# Nanobody substitutions against a Paenibacillus DUF4183 protein

The target is a DUF4183 domain-containing protein from Paenibacillus.

Target sequence: MAISLVFPYSQAPGVGQGYYVAQDPLGTRGVVTVASTAGPVHLVITRYNAPTFEFTVPAGTTFSVSIGNVQTIGLLALGAPITGVLYYLIEA

Starting nanobody, numbered sequentially along the chain: QVQLVESGGGLVQAGGSLRLSCAASGRTSDIIAVGWFRQAQGKEREFVATILWSSGSAYYTNSVKGRFTISRDDATNTVYLQMNSLKPEDTAIYYCAANTPERFRYPGVRSWFNYWGQGTQVTVSS

All complexes here are computer models, and all binding outcomes are predictions rather than measurements.

## Round 1

Say we engineer L52E into the binder. Gain, loss, or no real change in binding?

Result: A predicted loss. Binder Leu52, in CDR2, rests against target His42 and Leu78. Glutamate keeps both contacts and adds a hydrogen bond to target Thr56, which probably cannot repay placing a charge beside a hydrophobic leucine.

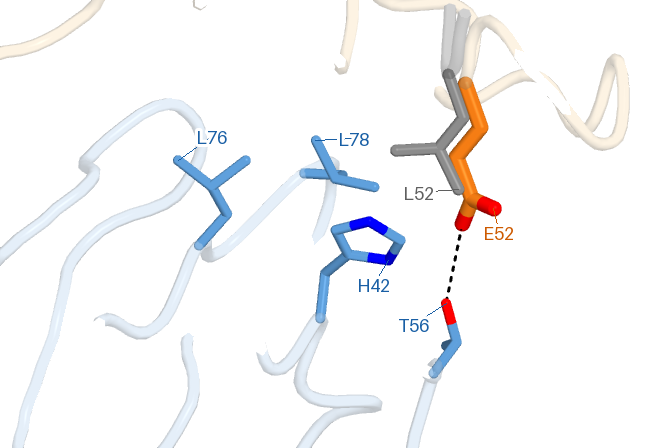
L52E near target His42, Thr56 and Leu78, with the old side chain gray, the new one orange and target residues blue. Throughout, dashed lines are the polar contacts of just the one model drawn; the discussion ignores those that don't recur across predictions.

## Round 2

Does I32R reduce how well the binder holds the target?

Result: Yes, the predicted hold is greatly reduced. Ile32, in CDR1, lies against target Val44 and Glu54. Arginine might seem a partner for that glutamate, but no reliable binding arrangement emerges. Its long, charged side chain may suit the valine poorly.

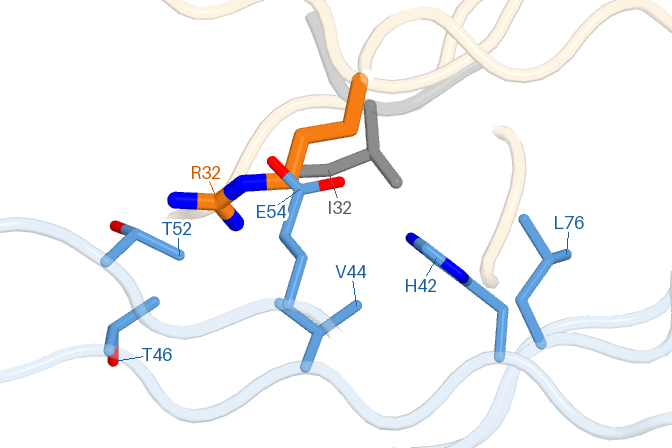
I32R laid onto the earlier pose, near target Val44 and Glu54.

## Round 3

Do I32K and W112Y together weaken or strengthen the grip?

Result: They weaken the modelled grip sharply. Trp112, in CDR3, covers target Gly16 to Gly18, Val44 and Gly74, but the variant's placement is too uncertain to assign contacts. Positive charge at 32 is again suspect, though either substitution could be responsible.

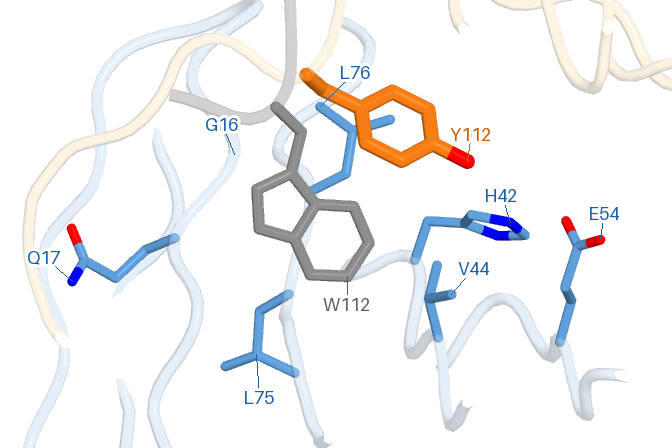
W112Y near target Gly16, Gln17 and Val44.

## Round 4

In which direction does Y59M shift affinity?

Result: Downward; predicted affinity drops. Tyr59, in CDR2, meets the target loop at Leu78 and Gly79. Methionine keeps both and also reaches target Pro40, so the contacts alone do not explain the drop. A rigid ring may fit better than a flexible chain.

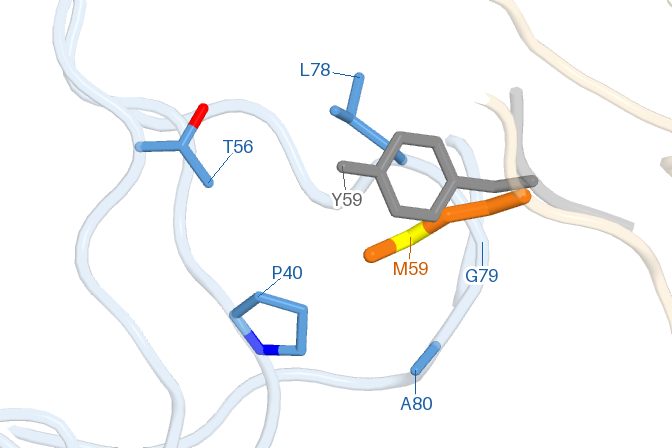
Y59M near target Pro40, Leu78 and Gly79.

## Round 5

Does W112D reduce binding?

Result: No, it increases predicted binding and becomes the baseline. Aspartate gives up the tryptophan's broad contacts and only grazes target Gly14 and Val15. However, binder Phe104 now covers the vacated patch, including Val44 and Gly74, and binder Pro107 reaches target Tyr19. Removing the bulky ring apparently lets CDR3 settle differently.

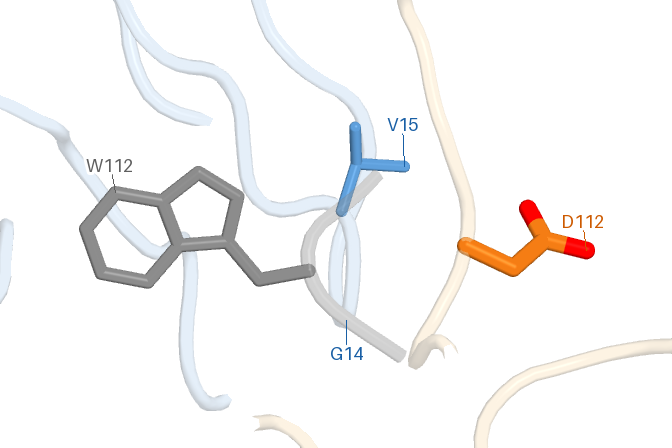
W112D near target Gly14 and Val15, with the old binder laid onto the new pose.

## Round 6

What verdict does G108K earn?

Result: Very unfavourable; predicted binding falls steeply. Gly108, in CDR3, forms a backbone-to-backbone hydrogen bond with target Gly18. With lysine, the model finds no convincing complex. This close approach may need glycine's small size or flexibility.

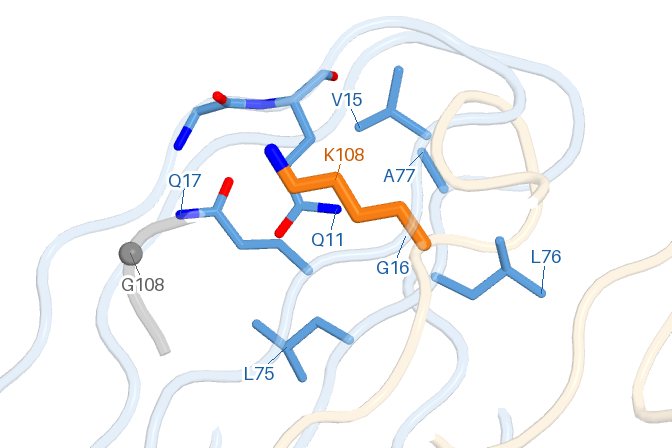
G108K laid onto the earlier pose, near target Val15, Gly16 and Gln17.

## Round 7

Say we combine L52A, F104R, P107T and S111N. Gain, loss, or no real change?

Result: A large predicted loss, with the binder shifting position. Ala52 loses target His42 and only brushes Leu78, Arg104 leaves the phenylalanine's patch, and Thr107 drops the proline's contacts with target Tyr19 and Val21. Asn111 moves its backbone hydrogen bond from target Gly16 to Gln17. Lost hydrophobic packing is a plausible cause, but no single substitution can be blamed.

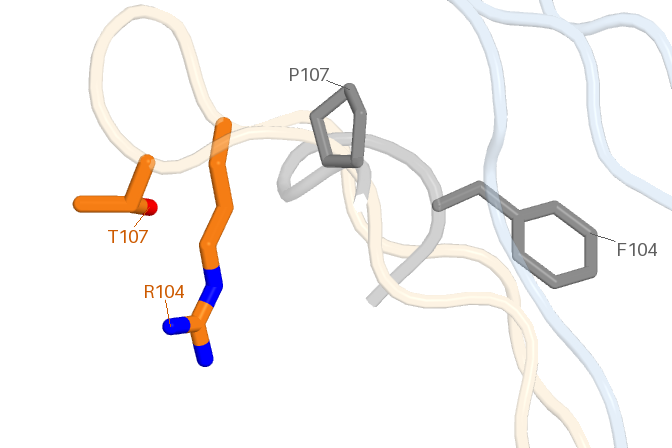
F104R and P107T, with the old binder laid onto the new pose and no target residue close enough to draw.

## Round 8

Do N99H and R103I loosen the binder's hold?

Result: No, the predicted hold becomes firmer, and both enter the baseline. In CDR3, His99 keeps the asparagine's contact with target Leu76 and adds Gly16. Ile103 skims target Gly16 and Gly18, where arginine had no consistent contact. Binder Thr50 also gains target Leu78. The fit seems closer, though the two contributions cannot be separated.

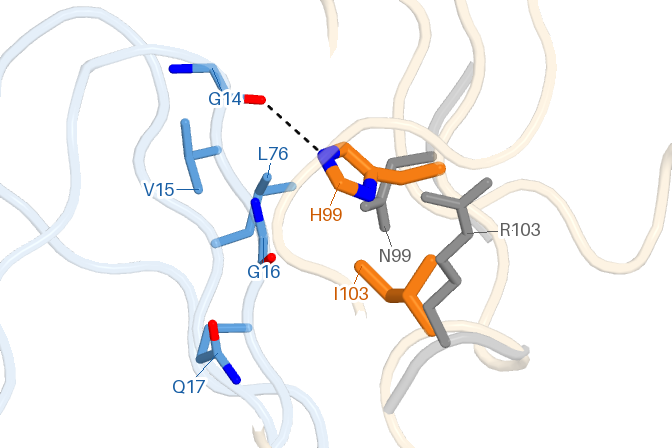
N99H and R103I near target Gly16, Gln17 and Leu76.

## Round 9

Does F104L weaken or strengthen the grip?

Result: It weakens the predicted grip greatly. Phe104 spans target Gln17, Gly18, Val44, Thr72 and Gly74, whereas leucine reaches only Val44 and Gly74. Binder Thr50 loses target Leu78 too. In this version of the loop, the smaller side chain seems to leave the patch underfilled.

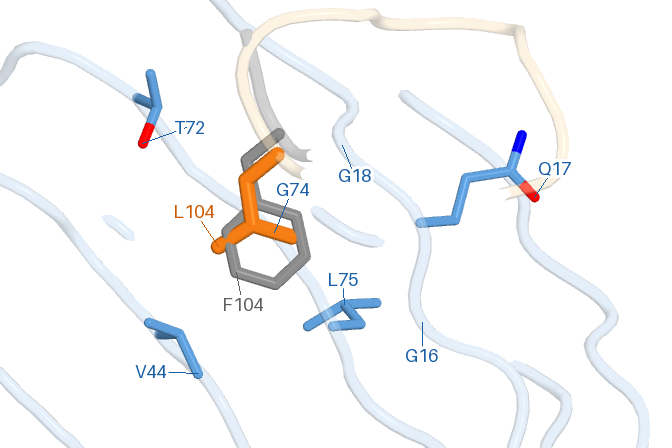
F104L near target Gln17, Gly18, Val44, Thr72 and Gly74.

## Round 10

Which way do I103A and F104L together shift affinity?

Result: Downward; predicted affinity drops, though less than with F104L alone. Leu104 again meets only target Val44 and Gly74, and Ala103 has no regular contact. Yet binder Pro107, Val109 and Phe113 gain contacts with target Tyr20, Gln17 and Leu76, respectively. Alanine may give the loop room to compensate partly.

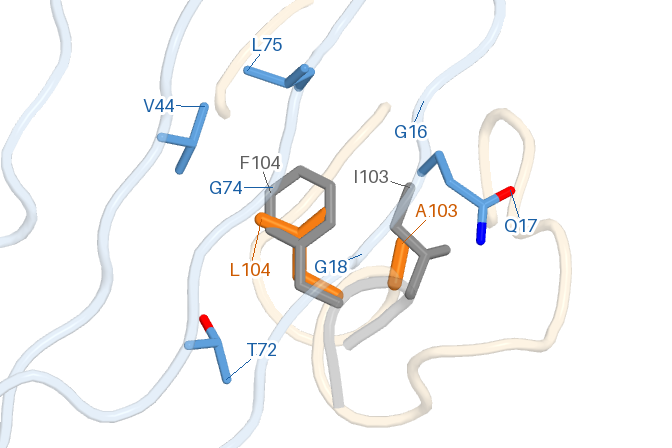
F104L and I103A near target Gly18, Val44 and Gly74.

## Round 11

Do L52W and P101L reduce binding?

Result: Yes, predicted binding falls heavily. Trp52 keeps target His42 and hydrogen-bonds to target Glu54, but abandons Leu78. In CDR3, Leu101 only brushes target Thr46, where proline sat snugly. Binder Ile32 and Phe47 also lose contacts, suggesting that the added bulk of one or both substitutions disturbs the wider interface.

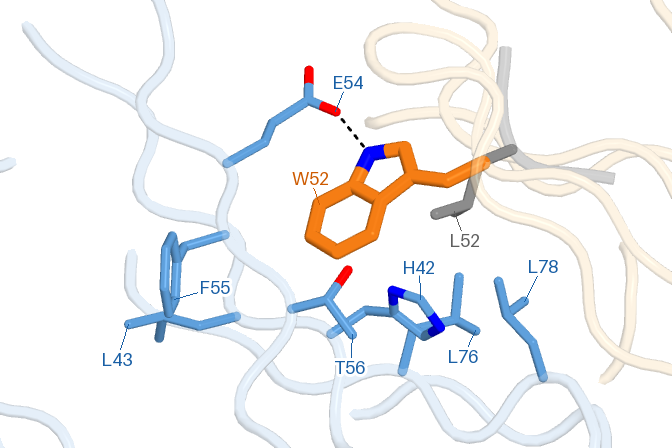
L52W near target His42, Glu54 and Leu78.

## Round 12

What is the verdict on P101K, I103A, F104L and V109P together?

Result: Favourable; predicted binding goes up, and all four join the baseline. Lys101 keeps target Thr46 and adds packing and a hydrogen bond with target Thr52. Leu104 meets target Val44, Thr72 and Gly74, and binder Phe113 gains Leu76. Neither Ala103 nor Pro109 touches the target consistently, though proline may stiffen the loop. Since I103A with F104L loses ground in round 10, the reversal points to P101K, V109P or both.

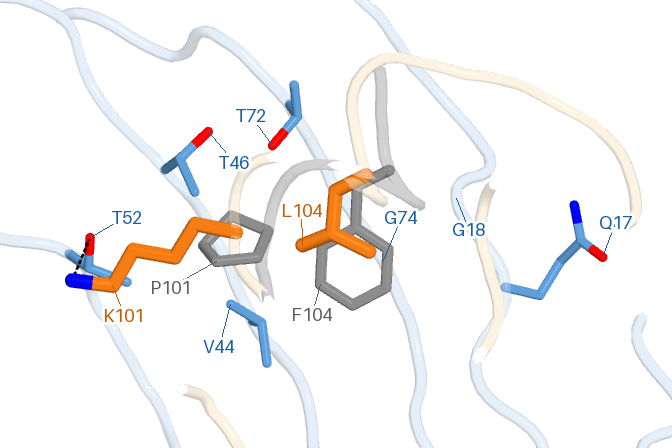
F104L and P101K near target Val44, Thr46, Thr52 and Thr72.

## Round 13

Say we introduce R105K. Gain, loss, or no real change?

Result: No real change is predicted, and the baseline keeps arginine. Both residues only skim target Val21, Gln71 and Thr72. Exchanging one positive side chain for another at this lightly engaged CDR3 position seems to matter little.

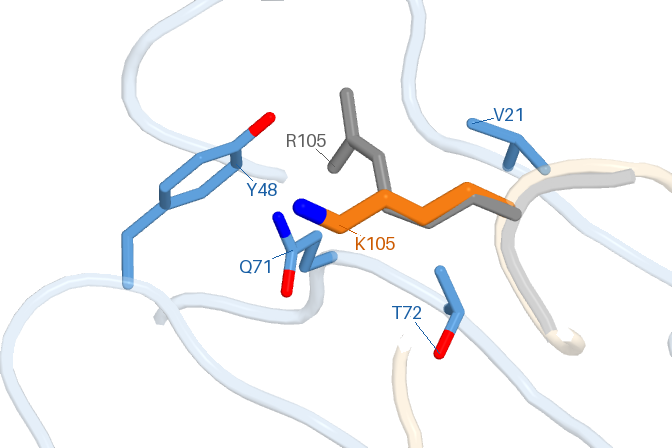
R105K near target Val21, Gln71 and Thr72.

## Round 14

Do T50V, Y59K, R105Q and D112N reduce the binder's hold?

Result: Yes, the predicted hold is much reduced. Val50 and Lys59 still meet target Leu78, and Gln105 remains peripheral. Asn112, like the baseline aspartate, touches target Val15 and hydrogen-bonds to the Gly16 backbone. Binder Leu104 loses target Gly74, but such modest differences hardly explain the size of the decline.

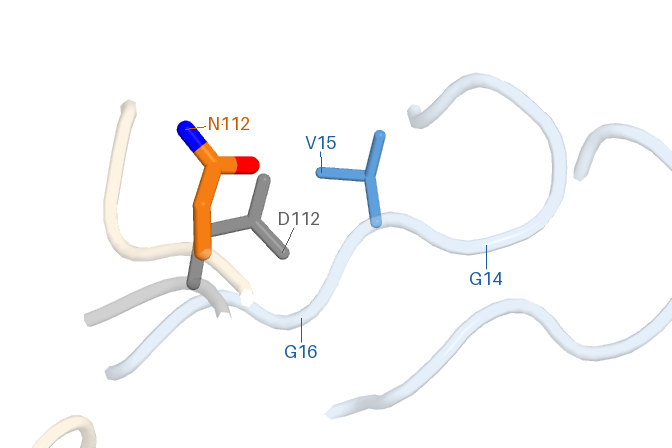
D112N near target Gly14, Val15 and Gly16.

## Round 15

Do R105S, S111G, D112Y and F113Y weaken or strengthen the grip?

Result: They weaken the modelled grip. Gly111 and Tyr112 lose the hydrogen bonds that serine and aspartate make to the target backbone at Gly18 and Gly16. Tyr113 trades target Leu76 for Gly14, while Ser105 settles against target Thr72. New hydrogen bonds from binder Tyr113 and His99 apparently fail to make up the difference.

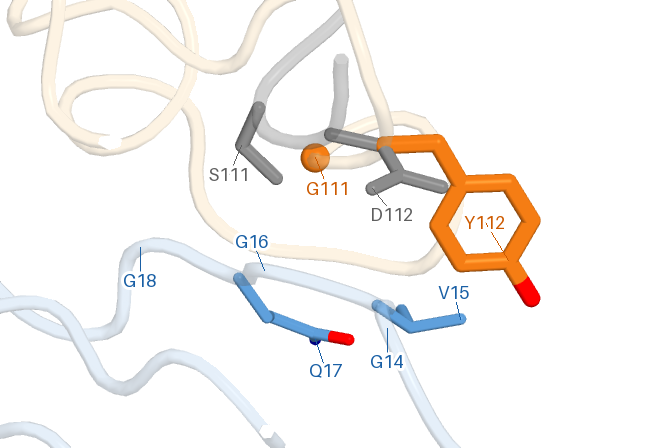
D112Y and S111G near target Gly14 through Gly18.

## Round 16

In which direction do Y59K and D112N shift affinity?

Result: Steeply downward in the prediction, so this pair can cause a large loss without round 14's other substitutions. Lys59 keeps target Leu78 and adds Gly79, while Asn112 keeps target Val15 but lacks the hydrogen bond to Gly16. Because that bond survives in round 14, losing the aromatic ring or altering the charges may matter more.

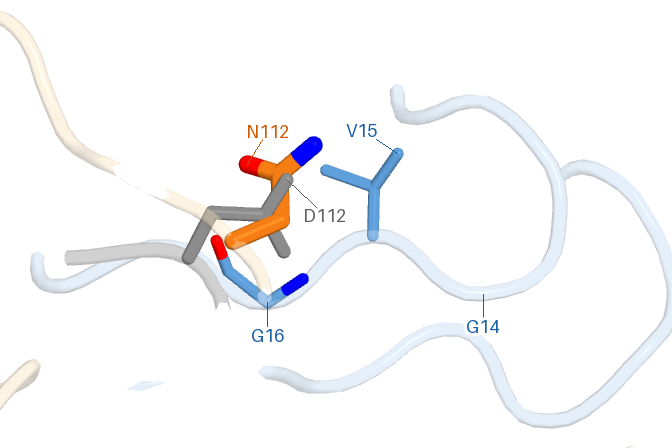
D112N near target Gly14, Val15 and Gly16.

## Round 17

Do I32L, K101N, L104T and S111W reduce binding?

Result: Yes, predicted binding drops sharply. Leu32 exchanges target Val44 for Glu54, and the shorter Asn101 loses the hydrogen bond to target Thr52. Thr104 leaves target Val44 and Gly74, while Trp111 spreads over Gln17, Gly18 and Gly74. Losing both hydrophobic contacts with Val44 may contribute, although no substitution is isolated.

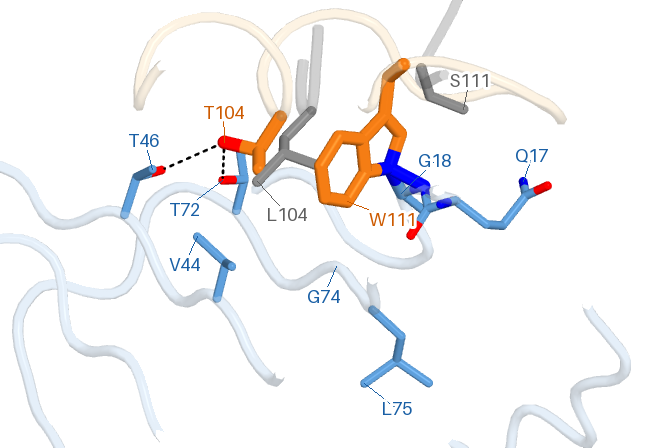
S111W and L104T near target Gln17, Val44, Thr72 and Gly74.

## What does this target want from a binder?

The best design is the round 12 baseline, carrying N99H, P101K, R103A, F104L, V109P and W112D. It is predicted to bind far better than the start, with a confidently modelled interface.

Final sequence: QVQLVESGGGLVQAGGSLRLSCAASGRTSDIIAVGWFRQAQGKEREFVATILWSSGSAYYTNSVKGRFTISRDDATNTVYLQMNSLKPEDTAIYYCAAHTKEALRYPGPRSDFNYWGQGTQVTVSS

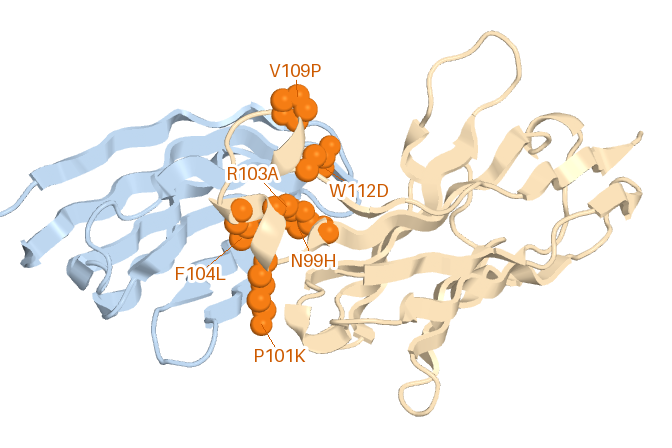
The final complex, with the target pale blue, the binder pale orange and side chains that differ from the start as orange spheres.

The predictions favor hydrophobic cover for two target areas. Around target Leu78 sit binder Phe47, Thr50, Leu52 and Tyr59, with leucine preferred at 52 and the aromatic ring at 59. Target Val44 is covered by binder Ile32 and by position 104, where leucine is favored only alongside other CDR3 substitutions. Nearby, binder His99 and Phe113 share target Leu76.

Around this packing, the models favor small polar residues, binder Ser111 and Asp112, hydrogen-bonding to the target backbone at Gly18 and Gly16. They also favor a loop with Pro109 and a long Lys101 reaching target Thr52, while position 105 accepts arginine or lysine.

The predictions discourage charge at binder positions 32 and 52, replacing Gly108 with a long side chain, tryptophan at 112, and pairing Lys59 with Asn112. An added hydrogen bond does not guarantee a predicted gain, and CDR3 substitutions are best judged together with their neighbours.